Scientist: Let's start from an arginine. The target is an allophanate hydrolase-related protein from Propionibacteriaceae, perhaps just one domain of it, and a helix on its surface carries an exposed arginine that a nanobody already grips. Here are the sequences, numbered straight along each chain rather than by an antibody scheme.

Target: MGETSPDVEVAVVGAHLSGMPLNHQLVEAEASLVVRSHTAPRYRLFDLGLEPARPGLVRDVANGTVIEVEVWALSEAAFGRFVNLLASPLAMGHIELTDGRWVNGFVCEPYALGSATDISSCGGWRRYVSQGAVHK

Starting nanobody: EVKLVESGGGLVQPGGSLRLSCAASGSTSRMRIMGWYRQTPGKQRDLVADIDLGGLAYYGDSVKGRFTISRDNTKNTVYLQMNSLKPEDTAVYYCYGISEDNQLYWGQGTQVTVSS

Computed backbone of the complex, before any changes:
Amino acid sequence: MGETSPDVEVAVVGAHLSGMPLNHQLVEAEASLVVRSHTAPRYRLFDLGLEPARPGLVRDVANGTVIEVEVWALSEAAFGRFVNLLASPLAMGHIELTDGRWVNGFVCEPYALGSATDISSCGGWRRYVSQGAVHK
Amino acid sequence: EVKLVESGGGLVQPGGSLRLSCAASGSTSRMRIMGWYRQTPGKQRDLVADIDLGGLAYYGDSVKGRFTISRDNTKNTVYLQMNSLKPEDTAVYYCYGISEDNQLYWGQGTQVTVSS
Repeated sequence: MGETSPDVEVAVVGAHLSGMPLNHQLVEAEASLVVRSHTAPRYRLFDLGLEPARPGLVRDVANGTVIEVEVWALSEAAFGRFVNLLASPLAMGHIELTDGRWVNGFVCEPYALGSATDISSCGGWRRYVSQGAVHK
Repeated sequence: EVKLVESGGGLVQPGGSLRLSCAASGSTSRMRIMGWYRQTPGKQRDLVADIDLGGLAYYGDSVKGRFTISRDNTKNTVYLQMNSLKPEDTAVYYCYGISEDNQLYWGQGTQVTVSS
């Protein structure tokens, strides 16, 4: 029964995606990409208007859509350090994936949504950014 | 009742070209986003390219400059022109679409094999 202790999985939806400005934080933590996937159709994505630019993900059972995610694996120690770097309005929660799994993932506190732009129709942060809607 | 049907896969020599097609049909066939992922055995799916209704495309880094995605909105069809193919491009290519009613659809996949 040679089961190794599994890494912790984290779903990312924005600035930590491959090719996005904060992905280096995952690489520097020696995280490994597990899968590129999507959320279940119960999520909305918002441009929070922050610097650096990053989205907020919110579960909305009635009005949600499918949002692009990447799942990354990292050690428990690295996960703890990664969580410690989060700042409001982002928080660690659980995200339902299209295959029914729930994984740790960045979610958004509700107070930030009042000034945020709903970008869910873009399908994901990479596509939204590629459309030139976000200044660097 | 939306269906995505891929075609155009096959065997090709390194340096060669292939053109993939994927047509969406069904009662709600309008797709906000259409595109392609690919998967080799034992690995996760990689985003190859996608394109929105307005024609704005996104490409994965490994295919940028070699692959071109386009779509014909009147036919609800997306095309992937794959040039300068390499053995590393060998994979099952899956069409995907996100409909106007926010549902994700996948095709059944088409094999592309690049081998001398």

The arginine is target R127. What holds it at the start?

Colleague: Two acids in the binder's CDR2, D50 and D52, form salt bridges with it, and the backbone of L56 hydrogen-bonds to it. Nearby, binder Y58 lies against target R126. CDR1 contributes R32, which reaches target S121, while CDR3 places N102 at T65 and L104 by H38 and V66. Keep in mind that every structure here is a model, and every verdict on binding is a computed forecast, not a measurement.

Scientist: Take A57T and Y58L together, neighbours in CDR2. How does the variant do?

Colleague: It is a better predicted binder than the start, so it becomes the running best. Y58 touches only R126, whereas L58 lies against both R126 and R127. Position 57 has no steady target contact before or after. A compact greasy side chain may suit the flat faces of these arginines, but the two mutations come together, so neither earns the credit alone.

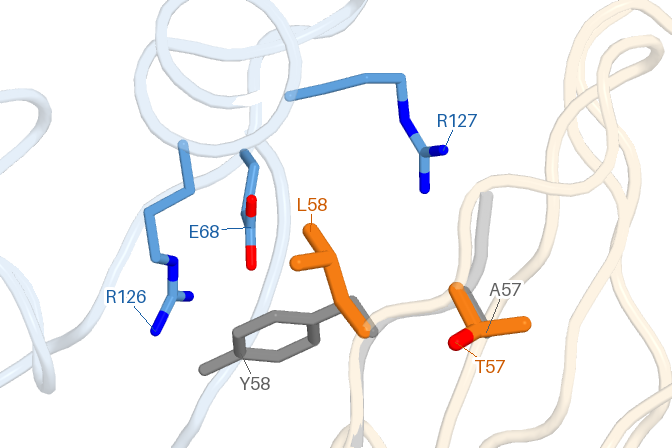
Close-up of Y58L and A57T, with the old side chains in gray, the new ones in orange and target residues E68, R126 and R127 in blue; the old binder is laid onto the new pose. Each close-up shows one of several predicted models, with close polar atoms joined by dashes; a bond that most other predictions lack is treated as absent in the text.

Scientist: Now I33T in CDR1 with I51P in CDR2?

Colleague: The pair is predicted to weaken binding greatly, and the running best stays. I33 rests against R127, and I51 only grazes it. The model settles on no reliable pose for the variant, so new contacts can't be read. Threonine offers less greasy surface and proline stiffens the backbone; either could contribute, and the pair can't be separated.

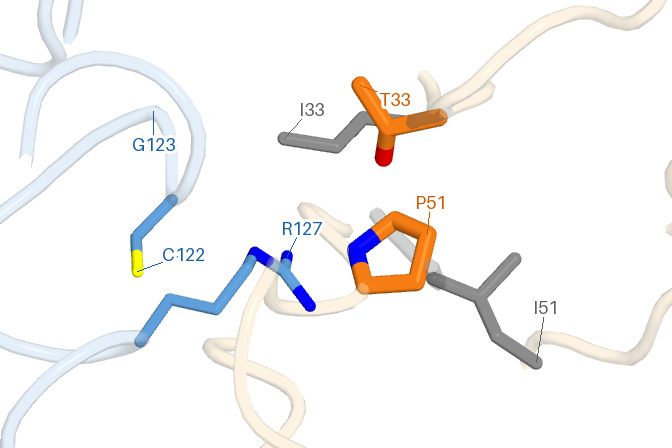
Close-up of I33T and I51P near target C122, G123 and R127, with the variant laid onto the earlier design's pose.

Scientist: What about L104D, in CDR3?

Colleague: It ranks far worse and is dropped. L104 sits against target V66, a greasy contact. No trustworthy pose emerges for D104, but a charged side chain is probably a poor partner for a valine.

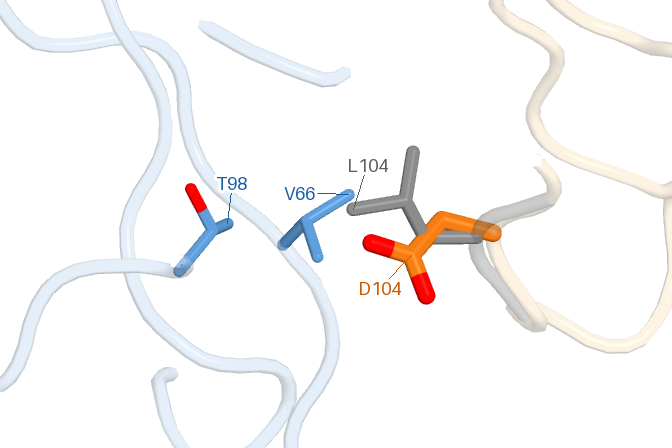
Close-up of L104D near target V66 and T98, with the variant laid onto the earlier design's pose.

Scientist: And R32L, back in CDR1?

Colleague: The predicted effect is strongly negative, so R32 stays. Its side chain hydrogen-bonds to the backbone of S121 and rests on that residue. Leucine cannot make that hydrogen bond, which is a likely reason for the loss, though the variant's own pose is too uncertain to inspect.

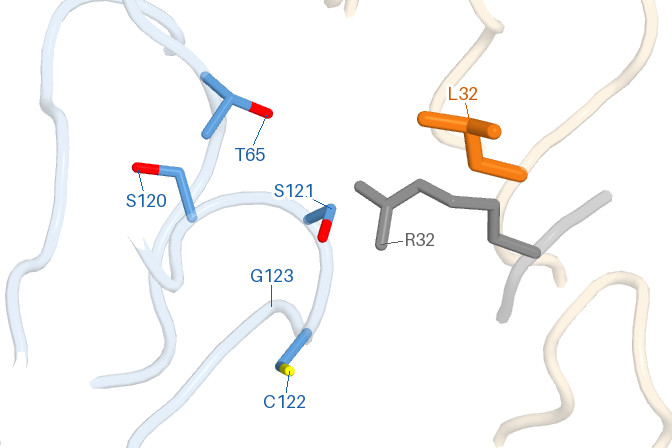
Close-up of R32L near target T65, S120, S121, C122 and G123.

Scientist: D50N is a small change in CDR2. Does it matter?

Colleague: It is predicted to bind much more weakly, and the running best is unchanged. D50 has a salt bridge with R127. Asparagine is about the same size but uncharged, so the missing charge is the natural suspect. Where N50 would settle remains unclear.

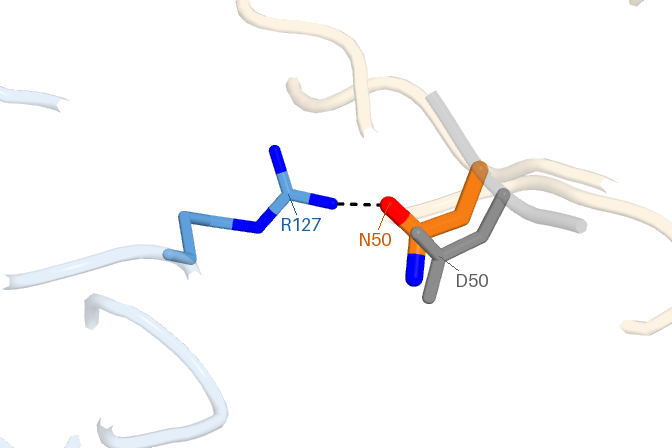
Close-up of D50N near target R127.

Scientist: I33L keeps CDR1 greasy. How does it compare?

Colleague: It ranks worse, plainly though not drastically, and isn't kept. I33 lies against R127; the model is unsure where L33 goes. The two side chains are equally greasy and similar in size, so perhaps the difference in branching matters, but the contacts don't settle it.

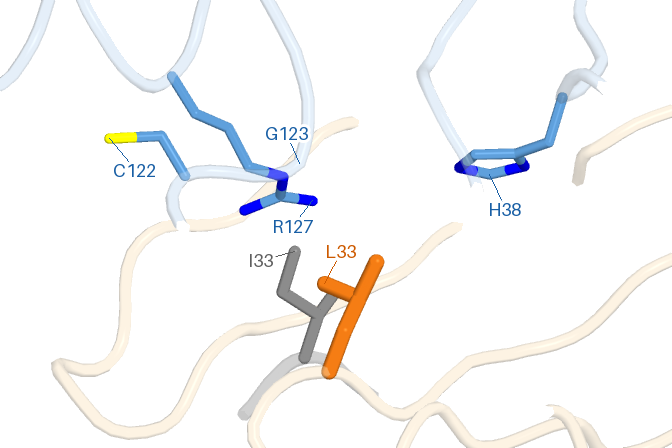
Close-up of I33L near target H38, C122, G123 and R127.

Scientist: Suppose R32 becomes an acid, R32D?

Colleague: That is a far poorer predicted binder, and it goes no further. The arginine's contact and hydrogen bond at S121 are what is at stake. Aspartate is shorter and carries the opposite charge, so it probably can't replace them. Its pose is unresolved.

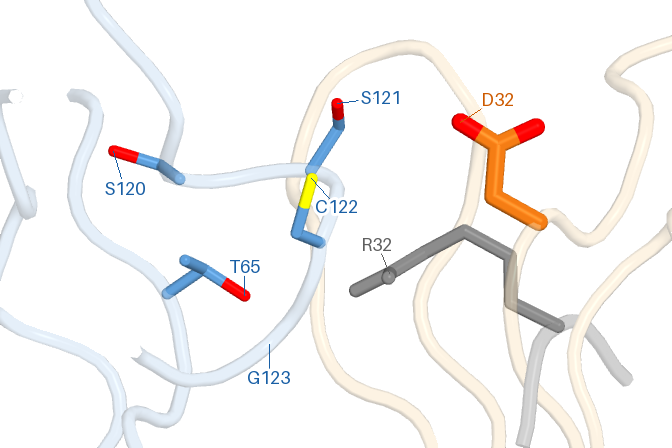
Close-up of R32D near target T65, S120, S121, C122 and G123.

Scientist: D52K flips a charge in CDR2. What follows?

Colleague: Binding is predicted to weaken greatly, and D52 is retained. That aspartate both touches R127 and forms a salt bridge with it. A lysine would bring positive charge towards positive charge, which likely repels. The model offers no firm placement for K52.

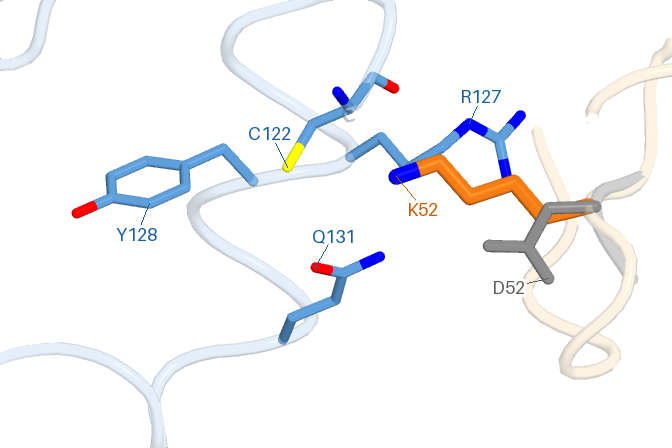
Close-up of D52K near target C122, R127, Y128 and Q131, with the variant laid onto the earlier design's pose.

Scientist: Next, R32H together with L58D?

Colleague: The double variant ranks far worse, leaving the running best in place. R32 holds S121, and L58 covers R126 and R127. Histidine is shorter than arginine, and aspartate gives up the greasy surface, so either may hurt. With both changed and no dependable pose, the blame can't be divided.

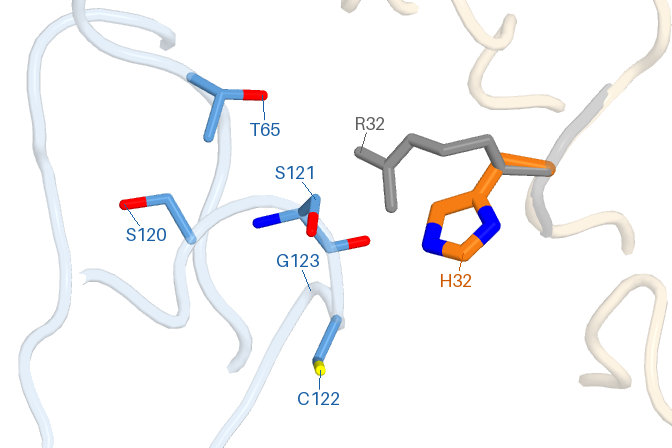
Close-up of R32H near target T65, S120, S121, C122 and G123, with the variant laid onto the earlier design's pose.

Scientist: In CDR3, does N102L help?

Colleague: No, the predicted effect is strongly negative, and N102 remains. It sits against target T65. Leucine is similar in size but has no polar group to offer a threonine, which may explain the drop. The new side chain's position is not reliably modelled.

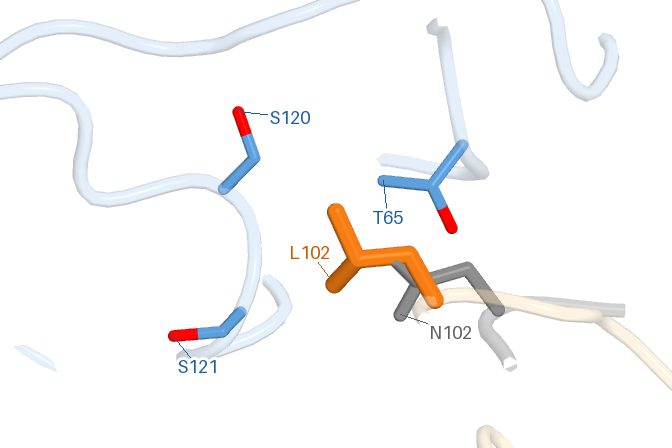
Close-up of N102L near target T65, S120 and S121.

Scientist: And I98W, also in CDR3?

Colleague: This variant is predicted to bind far more weakly and is set aside. I98 nestles against V66. Tryptophan is greasy too, so sheer bulk is the likelier problem, though there is no clear pose to confirm it.

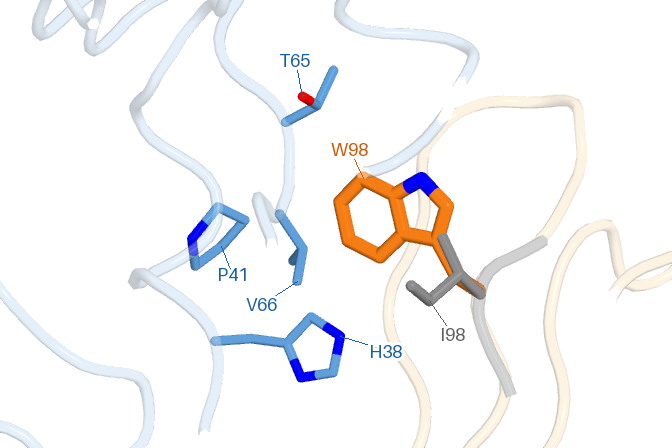
Close-up of I98W near target H38, P41, T65 and V66.

Scientist: Position 33 again, this time I33E. What does an acid do there?

Colleague: It is a better predicted binder and becomes the running best. I33 only rests against R127; E33 forms a salt bridge with it and a hydrogen bond to target H38. R32 loses its contact with the surface of S121 in the process. An opposite charge beside an arginine plausibly outweighs that loss.

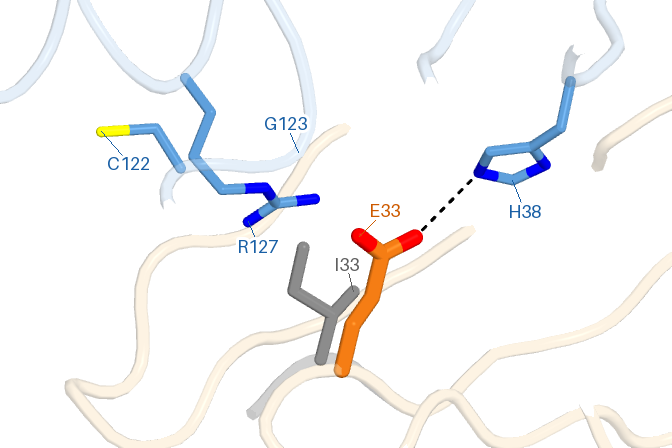
Close-up of I33E near target H38, C122, G123 and R127.

Scientist: With E33 in place, can D52 be neutral, as in D52Q?

Colleague: Apparently not: the variant ranks far worse, and E33 is carried on with D52 intact. D52 still touches R127 and keeps its salt bridge there. Glutamine is polar but uncharged, so it can't supply that bridge. Its modelled position is too doubtful to interpret.

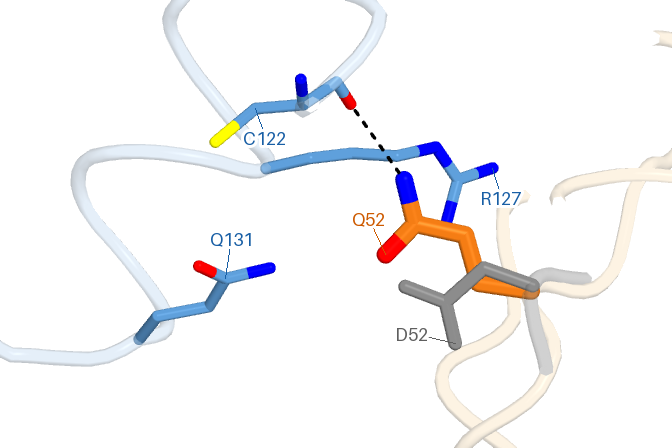
Close-up of D52Q near target C122, R127 and Q131.

Scientist: Y59G strips a large side chain from CDR2. What is the effect?

Colleague: It is predicted to strengthen binding by a large margin, and it becomes the running best. Y59 makes only a marginal contact with target R36, whereas the backbone of G59 hydrogen-bonds to R36. E33 and L58 also gain contact with R127, while D52 keeps its salt bridge but touches R127 less. Removing the bulk probably lets the backbone come closer.

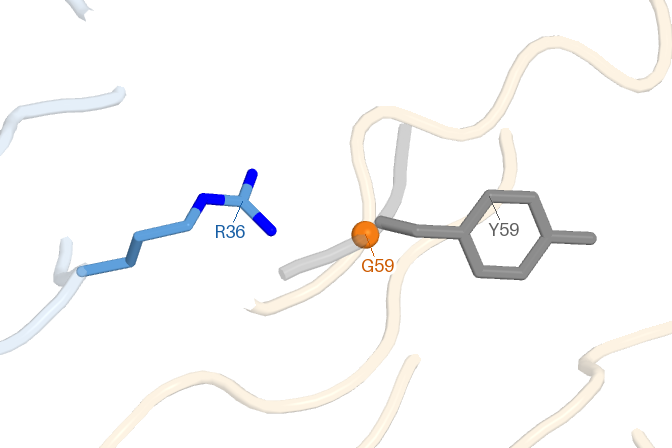
Close-up of Y59G near target R36.

Scientist: Does R32 still matter in this new background? Try R32M.

Colleague: It does, since the variant is a much poorer predicted binder and is rejected. R32 now hydrogen-bonds to T65. Methionine is long but uncharged and can't make that bond, so length alone seems insufficient. No secure pose shows where M32 would lie.

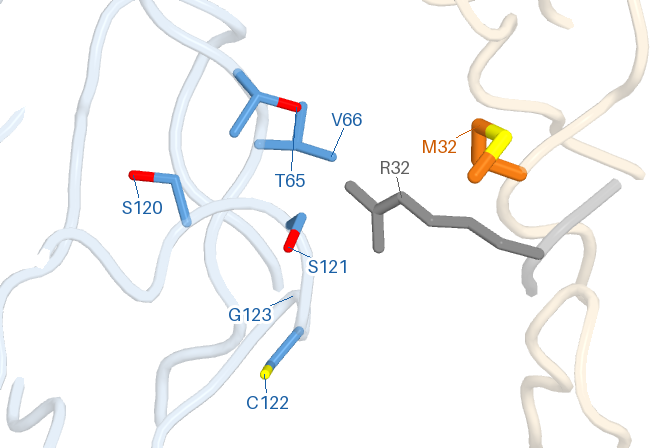
Close-up of R32M near target T65, V66, S120, S121, C122 and G123.

Scientist: I51W, in CDR2?

Colleague: It ranks far worse, and I51 stays. The isoleucine has only a glancing contact with R127, so lost target contact hardly explains so large a drop. The tryptophan may simply be too big for its surroundings, but the model gives no solid pose to test that.

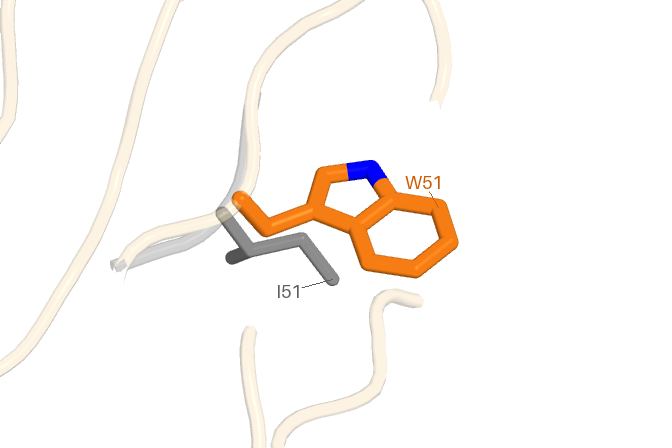
Close-up of I51W, with no target residue close enough to be drawn.

Scientist: L56D and L58D put two more acids among the arginines. Surely more charge helps?

Colleague: The predicted effect is strongly negative, so both leucines stay. Here the pose can be read. D58 gains salt bridges with R36 and R126, but sits close to E68, a like charge. D56 keeps its backbone hydrogen bond to R127 but loses the leucine's side-chain contact. Elsewhere, E33 no longer rests on R127, Q44 loses its hydrogen bond to E9, and G59 loses its backbone bond to R36. The new bridges seemingly don't repay those losses, and the pair hides which mutation costs more.

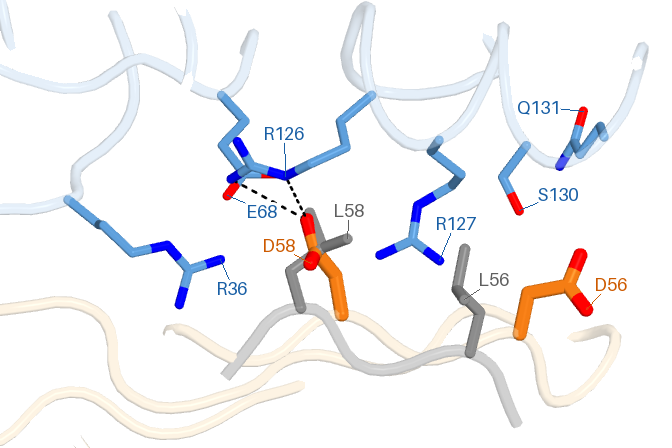
Close-up of L58D and L56D near target R36, E68, R126, R127, S130 and Q131.

Scientist: Then L58F, keeping that position greasy but larger?

Colleague: It is predicted to bind more weakly, a plain loss rather than a collapse, and L58 is kept. F58 still covers R126 and R127, and the backbone of L47 gains a hydrogen bond to R36. However, G59 loses its own. The bulkier aromatic ring may disturb that neighbour.

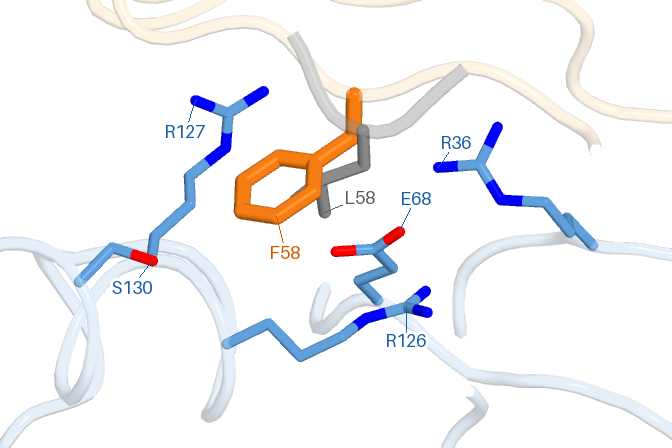
Close-up of L58F near target R36, E68, R126, R127 and S130.

Scientist: So where does that leave the design?

Colleague: The overall best carries I33E, A57T, Y58L and Y59G, and ranks far better than the start.

Final nanobody: EVKLVESGGGLVQPGGSLRLSCAASGSTSRMREMGWYRQTPGKQRDLVADIDLGGLTLGGDSVKGRFTISRDNTKNTVYLQMNSLKPEDTAVYYCYGISEDNQLYWGQGTQVTVSS

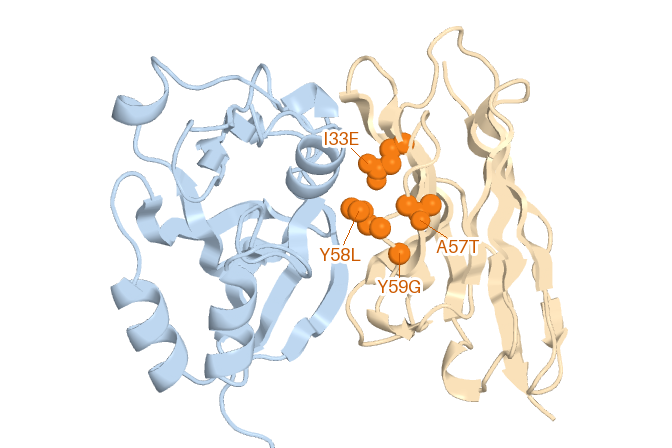
The whole final complex, with the target in pale blue, the binder in pale orange and the side chains that differ from the start as orange spheres.

Scientist: What does this target want from a binder, then?

Colleague: Above all, the predictions favor acids around R127. D50 and D52 should stay aspartate: neutral D50N and D52Q fall far behind, as does the reversed charge of D52K. At position 33, glutamate outranks isoleucine, which outranks leucine.

Scientist: Yet acids aren't welcome everywhere.

Colleague: Right. Position 58 favors leucine over phenylalanine, and aspartate there appears only in losing pairs. Position 56 looks best left as leucine, though it is tested only alongside 58. Position 59 favors glycine over tyrosine, letting the backbone meet R36.

Scientist: And away from the arginines?

Colleague: Keep arginine at 32, where leucine, aspartate and methionine each fail alone and histidine fails in a pair. Keep asparagine at 102 for T65, and greasy side chains of moderate size at 98 and 104 for V66. Avoid tryptophan at 51 and 98, and a charge at 104. The framework residues Y37, Q44, D46 and L47 also touch the target in the final model, but no mutation tests them, so their importance remains open.